The target is the four-helix bundle copper-binding protein from Sphingobacterium, and the binder is a 90-residue minibinder.

Target sequence: MDKQEYQHCIAACWQCITACQHCTLASTKEHDIAIKAKCIALNIECAIICTSTAQLLAINSFYAKELIKICAEICSNCAEECFKHHEEYCQSCAKACERCAIACHAILA
Starting binder sequence: GSEPILRMEGIDDPELERKLWRIFEAFLGEDPNPPPLEMRVEKLGENLYRVTVRDLETGEVVEVEVPEKSKLKEAAMVALYRYGELRRRR

Structure prediction before any mutation:
Amino acid sequence: MDKQEYQHCIAACWQCITACQHCTLASTKEHDIAIKAKCIALNIECAIICTSTAQLLAINSFYAKELIKICAEICSNCAEECFKHHEEYCQSCAKACERCAIACHAILA
Amino acid sequence: GSEPILRMEGIDDPELERKLWRIFEAFLGEDPNPPPLEMRVEKLGENLYRVTVRDLETGEVVEVEVPEKSKLKEAAMVALYRYGELRRRR
């Protein structure tokens, strides 16, 4: 395995985690939090899967590639939802999630 | 560099084009001096599609072919990642 490719994906996962948690917190401060309910749920889910994926990659787990498949899908779904919201923290989160999905697909290819 | 270019040939699907733009922009969007890239997405036959990422400054090209339209988002992601690896090795 190319350690550099794994390290790139790990870094993308952590950047995605950071963006998702920031987006979650910022979203809970909106006047109408119900508009952000789906965004918040997907951000939480995305942060959870990226955390596990980064750690499994770090130990070269046999299960890393199976989790990466799920991680790529969750990140893409999160990006699609976050892109619907014009706030900068949502747009930044959407881009971080897309970059994470890109890194995940590179490992699977 | 010049503005990024996305070209869709033989494919009339505005929603897919919008999703491909988002993927393309995410790849480029944190670079303060992004390379002048063209991503070309082509239907070449009934069961053949191609994504081409071309660096308009250096001429470097990455191509990924897939048998189905439903695989084009993944193909774009792979093509962009592979281009990024070439650029990092320069």

Both the structures and the changes in binding described here are computed; none of them has been measured.

The first mutant carries E30V, on the first helix of the binder, and is a far poorer predicted binder than the baseline, which at this point is the starting design. In the baseline, E30 lies against the target's R99 and forms a salt bridge with it. V30 is not placed with any confidence by the model, so its new surroundings can't be read. Valine has no charge to offer R99, and that loss is a likely reason for the drop. The baseline is unchanged.

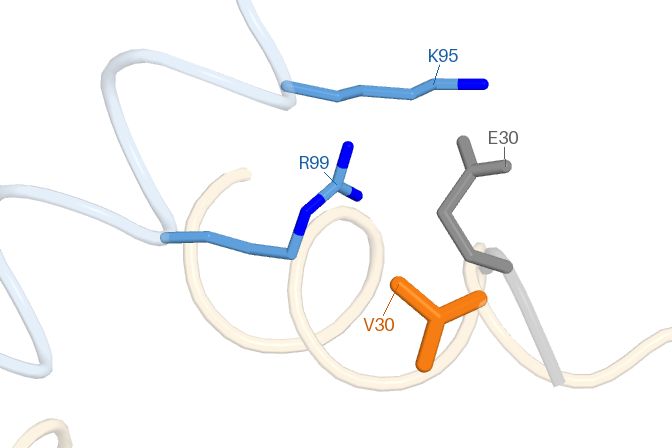
E30V beside the target's K95 and R99, with the old side chain in gray, the new one in orange and the target's residues in blue. In every panel, a dashed line is a polar contact in that particular model; the description keeps to bonds found in a majority of the models.

The next mutant changes the same residue to the shorter acid, E30D, and is predicted to bind about as tightly as the baseline. D30 keeps the negative charge of E30 but, being one carbon shorter, holds no lasting contact with the target in the model, so the salt bridge with R99 is no longer seen. The near-equal result suggests that a negative charge in the neighbourhood of R99 may count for more than a close fit. With no gain predicted, E30 stays in the baseline.

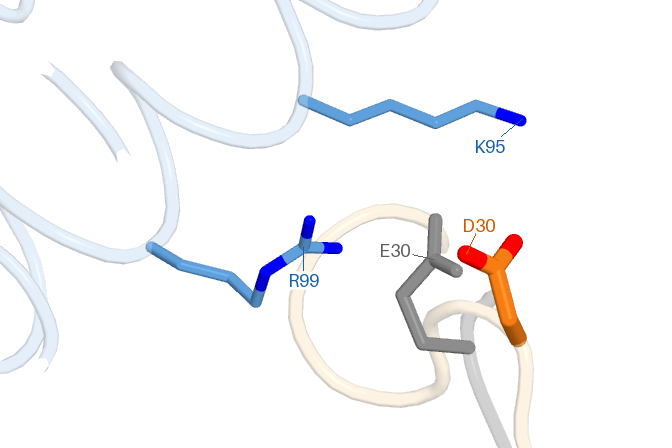
E30D, with the target's K95 and R99.

A26Y comes next, one helical turn before E30 on the binder's first helix, and this mutant is predicted to bind far more weakly than the baseline. A26 is a small residue that nestles against the target's K95 and E98, while its backbone hydrogen-bonds to R99. The model can't settle where Y26 goes. Tyrosine is much larger than alanine, and the likeliest trouble is a lack of room so close to the target. A26 is kept.

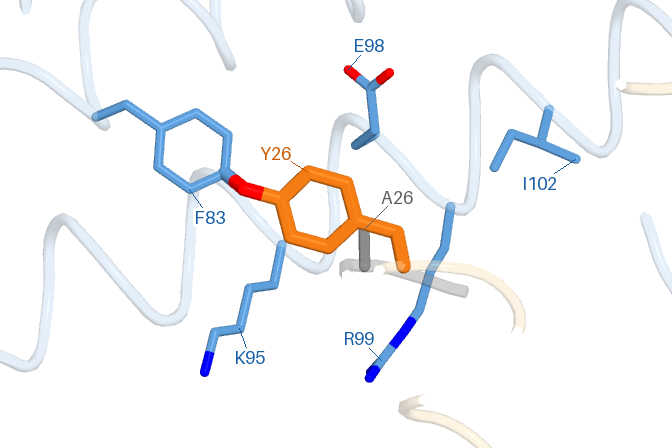
A26Y and the surrounding target residues F83, K95, E98, R99 and I102.

The mutation E25I sits right beside A26 on the first helix, and it gives a better predicted binder than the baseline. E25 has no lasting contact with the target, and I25 gains only a slight touch on the target's K95. So faint a contact does not account for the improvement, and the model offers no clear explanation. The baseline now carries I25.

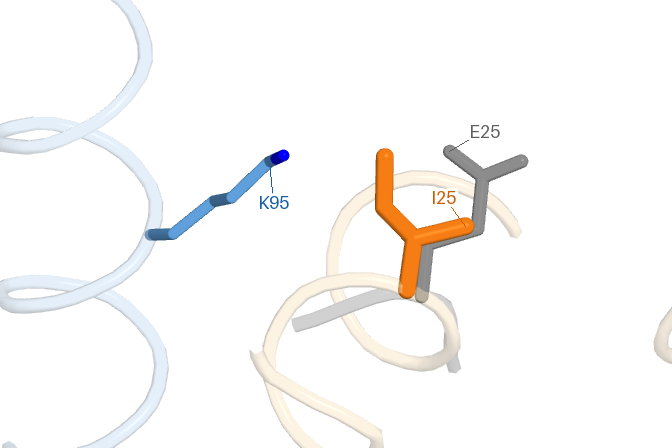
E25I, near the target's K95.

With I25 in place, the A26N mutant is a far poorer predicted binder than the new baseline. A26 still rests against the target's K95 and E98, with its backbone hydrogen-bonded to R99. Asparagine is only modestly larger than alanine but is polar, and the model does not place N26 reliably. The result fits a tight spot that has little tolerance for added bulk, though the polar group could also play a part. A26 remains.

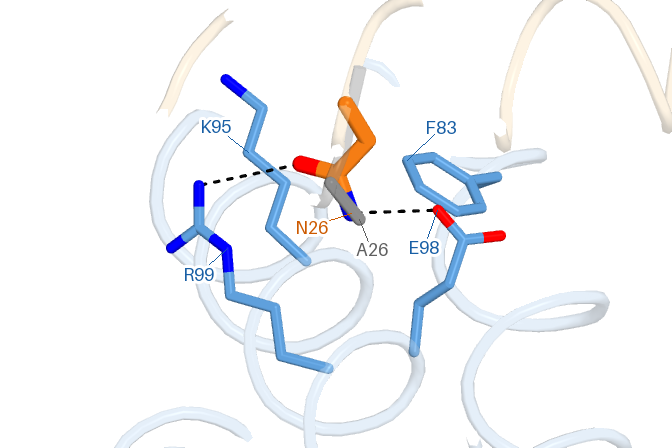
A26N among the target's F83, K95, E98 and R99.

A26Y is then tried again, this time beside I25 instead of E25, and it is again predicted to bind far more weakly than the baseline. The contacts at stake are the same: A26 against the target's K95 and E98, and the backbone hydrogen bond to R99. Once more the tyrosine has no dependable position. Changing the neighbouring residue does not rescue the large ring, which is in keeping with a shortage of space. The baseline keeps A26.

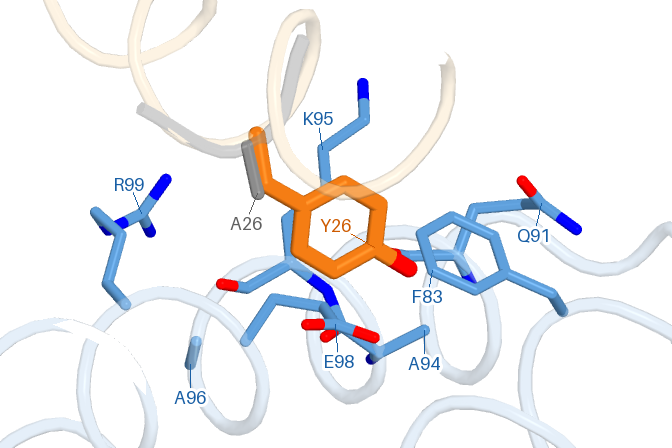
A26Y laid onto the earlier design's pose, with the target's F83, Q91, A94, K95, A96, E98 and R99.

The next mutant combines R22K on the first helix with Y81E on the second, and is a far poorer predicted binder than the baseline. R22 lies against the target's F83, while Y81 rests on E5, H8 and A106 of the target. Neither K22 nor E81 is placed with confidence. E81 trades an aromatic ring for a negative charge in a region that includes the target's own acidic E5, which may well be unfavourable. Since the two mutations arrive together, the loss can't be assigned to either one, and both are dropped.

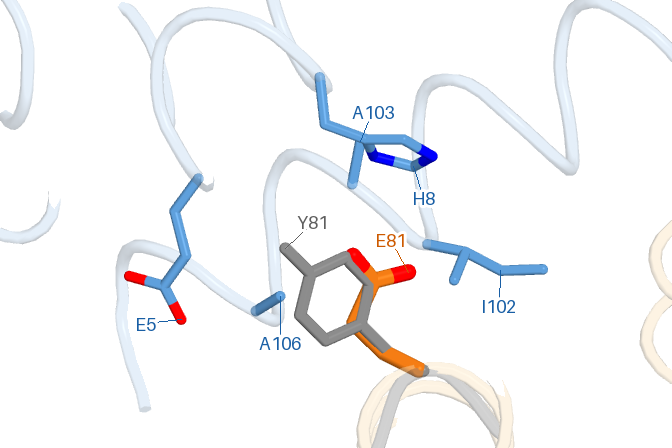
Y81E, from the R22K+Y81E mutant, laid onto the earlier design's pose beside the target's E5, H8, I102, A103 and A106.

E74Q+Y81Q changes two residues on the binder's second helix, and this mutant is predicted to bind far more weakly than the baseline. Q74 still lies against the target's H105, just as E74 does. Q81 holds on to A106 but loses the contacts that Y81 makes with E5 and H8. Glutamine has no aromatic ring to cover that surface, a plausible source of the loss, although the E74Q change can't be ruled out as a contributor. The baseline keeps E74 and Y81.

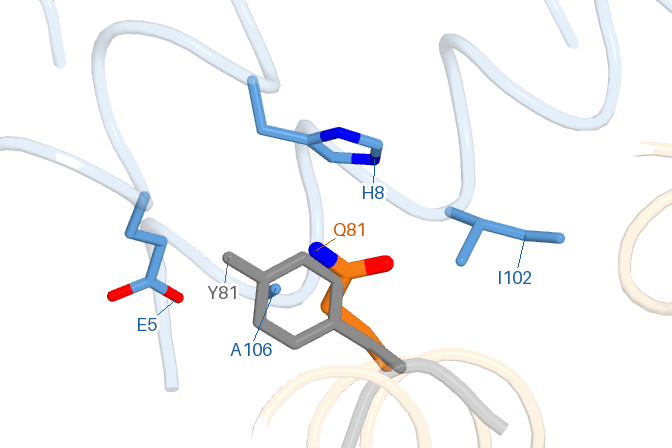
Y81Q, from the E74Q+Y81Q mutant, with the target's E5, H8, I102 and A106.

K73V, next to E74 on the second helix, makes a poorer predicted binder than the baseline. Neither K73 nor V73 has a lasting contact with the target in these models. The mutation removes a positive charge, but nothing in the contacts shows why that should matter, so the result is left unexplained. K73 stays.

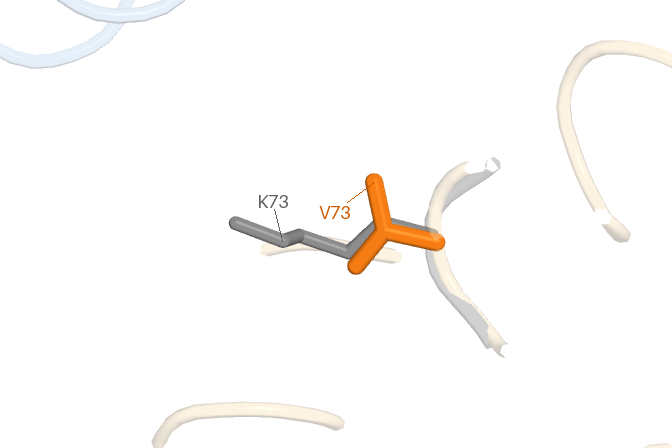
K73V, with no target residue close enough to be drawn.

R22P returns to the first helix, and the mutant is a far poorer predicted binder than the baseline. P22 still touches the target's F83, as R22 does, and elsewhere the binder's V78 picks up a contact with the target's H105. Neither makes up for the mutation. Proline fits badly within a helix, because its backbone nitrogen has no hydrogen to give to the helix's own bonding pattern, and a disturbed helix is a reasonable inference here. R22 is retained.

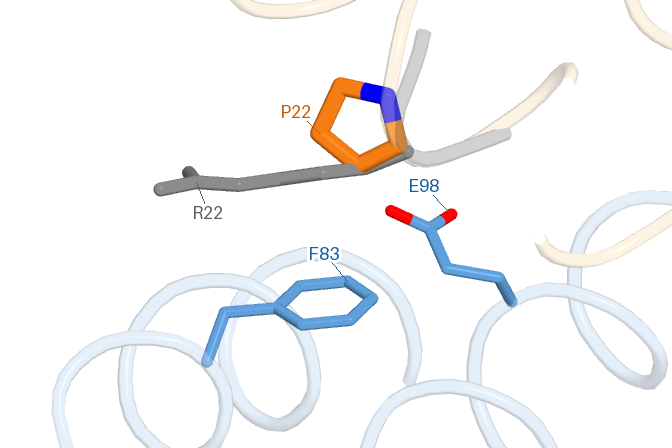
R22P, close to the target's F83 and E98.

R22H puts an aromatic but still polar residue at the same position, and this mutant is predicted to bind more tightly than the baseline. The contact partner does not change: H22 lies against the target's F83, as R22 does. A histidine ring can pair well with the aromatic ring of F83 while keeping some polar character, which may be what helps. H22 joins I25 in the baseline.

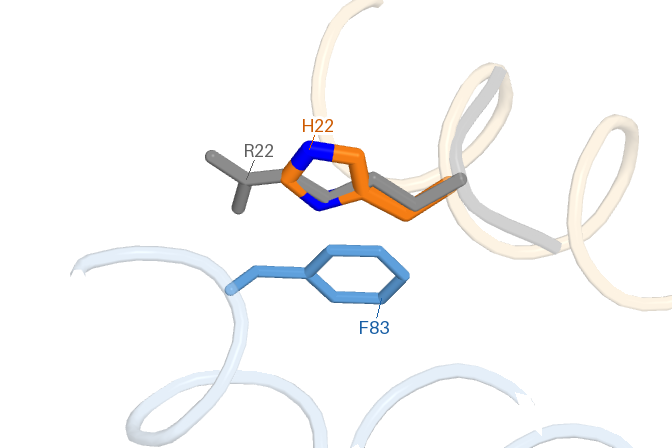
R22H against the target's F83.

H22F keeps an aromatic ring at this position but takes away its polar atoms, and the mutant is a far poorer predicted binder than the baseline. H22 rests on the target's F83, whereas F22 has no position the model trusts. An aromatic ring alone is evidently not enough here in the predictions; the loss of polarity may be to blame, though phenylalanine is also somewhat larger. H22 stays.

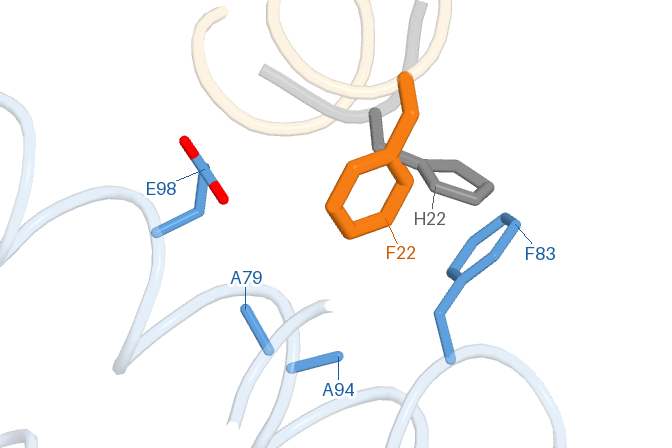
H22F, surrounded by the target's A79, F83, A94 and E98.

E30W+M77R alters both binder helices at once, and the mutant is a better predicted binder than the baseline. On the first helix, E30 gives up its salt bridge with the target's R99, and W30 instead spreads over H8, R99 and I102. On the second, R77 keeps the contacts of M77 with A101, I102 and H105, and adds hydrogen bonds to S76 and H105 and a salt bridge with E98. Elsewhere, the binder's K73 now forms a salt bridge with the target's E80, Y81 hydrogen-bonds to H8, and the binder's E15 no longer sits close to the like-charged E80. The broader contact is a sensible explanation, but the two mutations are not separated, so neither can claim the gain. Both enter the baseline.

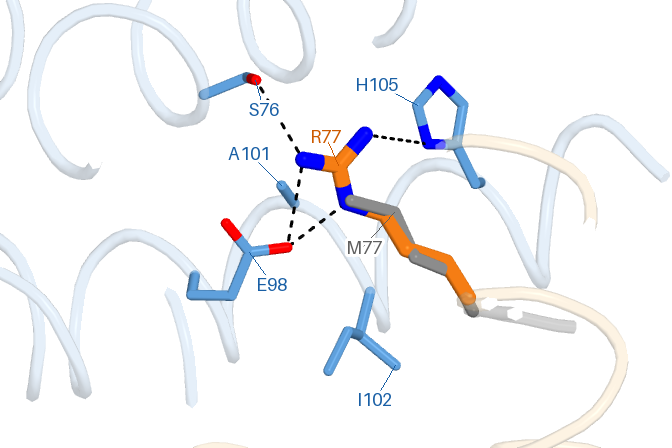
M77R, from the E30W+M77R mutant, with the target's S76, E98, A101, I102 and H105.

Y81E is now tested by itself, and the mutant is predicted to bind far more weakly than the baseline. Y81 lies against the target's H8, I102 and A106 and hydrogen-bonds to H8. E81 has no reliable placement. A charged, non-aromatic side chain is a poor replacement for a ring that rests partly on the nonpolar I102 and A106, which probably explains the loss. Y81 is kept.

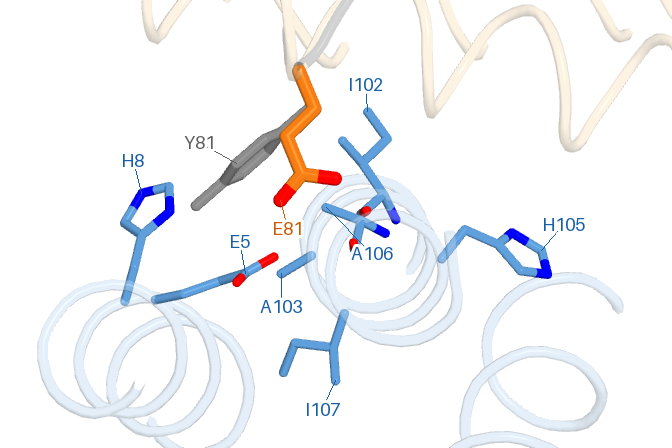
Y81E laid onto the earlier design's pose, near the target's E5, H8, I102, A103, H105, A106 and I107.

V78K, also on the second helix, gives a far poorer predicted binder than the baseline. V78 fits against the target's H105 and A109. K78 stays in touch with A109 but not with H105, and the neighbouring R77 loses its hydrogen bond to H105 as well. Lysine is longer than valine and charged, so it is probably ill suited to this small, largely nonpolar contact. V78 stays.

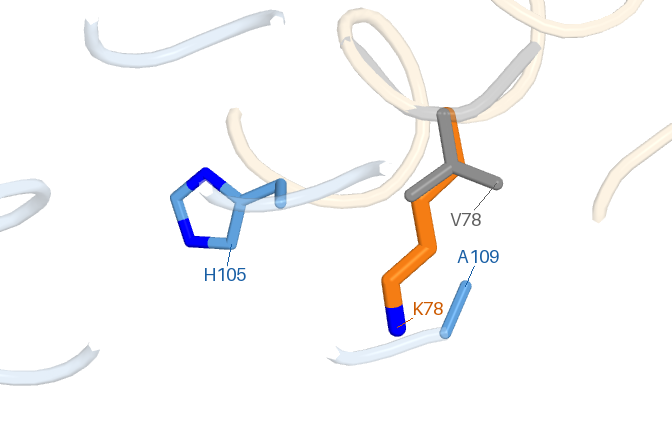
V78K beside the target's H105 and A109.

K19H, toward the start of the first helix, is predicted to bind about as tightly as the baseline. K19 lies against the target's E80 and forms a salt bridge with it; H19 keeps the contact but not the salt bridge. The baseline's K73 also pairs with E80, which may soften the loss. K19 is retained.

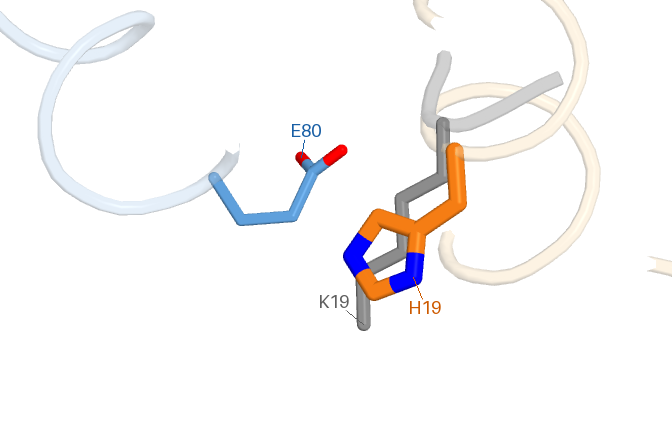
K19H facing the target's E80.

The best design overall is therefore the baseline that carries R22H, E25I, E30W and M77R, and it is predicted to bind far more tightly than the starting design. The model places its interface with confidence.

Final binder sequence: GSEPILRMEGIDDPELERKLWHIFIAFLGWDPNPPPLEMRVEKLGENLYRVTVRDLETGEVVEVEVPEKSKLKEAARVALYRYGELRRRR

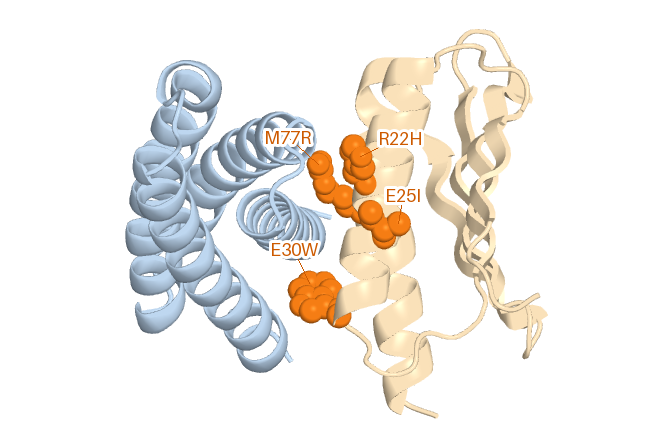
The whole final complex, with the target in pale blue, the binder in pale orange and the side chains that differ from the start as orange spheres.

Taken together, the predictions favor a binder that lays two helices on this target and matches each position to its surroundings. On the first helix, position 26 wants to stay small: alanine fits against K95 and E98, while asparagine and tyrosine both fare far worse. Position 22, facing F83, favors histidine over arginine; proline and phenylalanine are to be avoided, and lysine was seen only alongside Y81E. Position 30, near R99, accepts either acid but not valine, and tryptophan does well there in company with R77. Isoleucine is favored at position 25, for reasons the contacts don't reveal.

On the second helix, position 81 calls for tyrosine, whose ring covers H8, I102 and A106; glutamate is a poor choice, and glutamine looks poor too, though it was tried only together with E74Q. Position 78 suits a compact nonpolar side chain such as valine against H105 and A109, not lysine. Arginine at position 77 can reach S76, E98 and H105, but its benefit is not separated from that of W30. Lysine is favored over valine at position 73, and at position 19 lysine and histidine look equally acceptable near E80.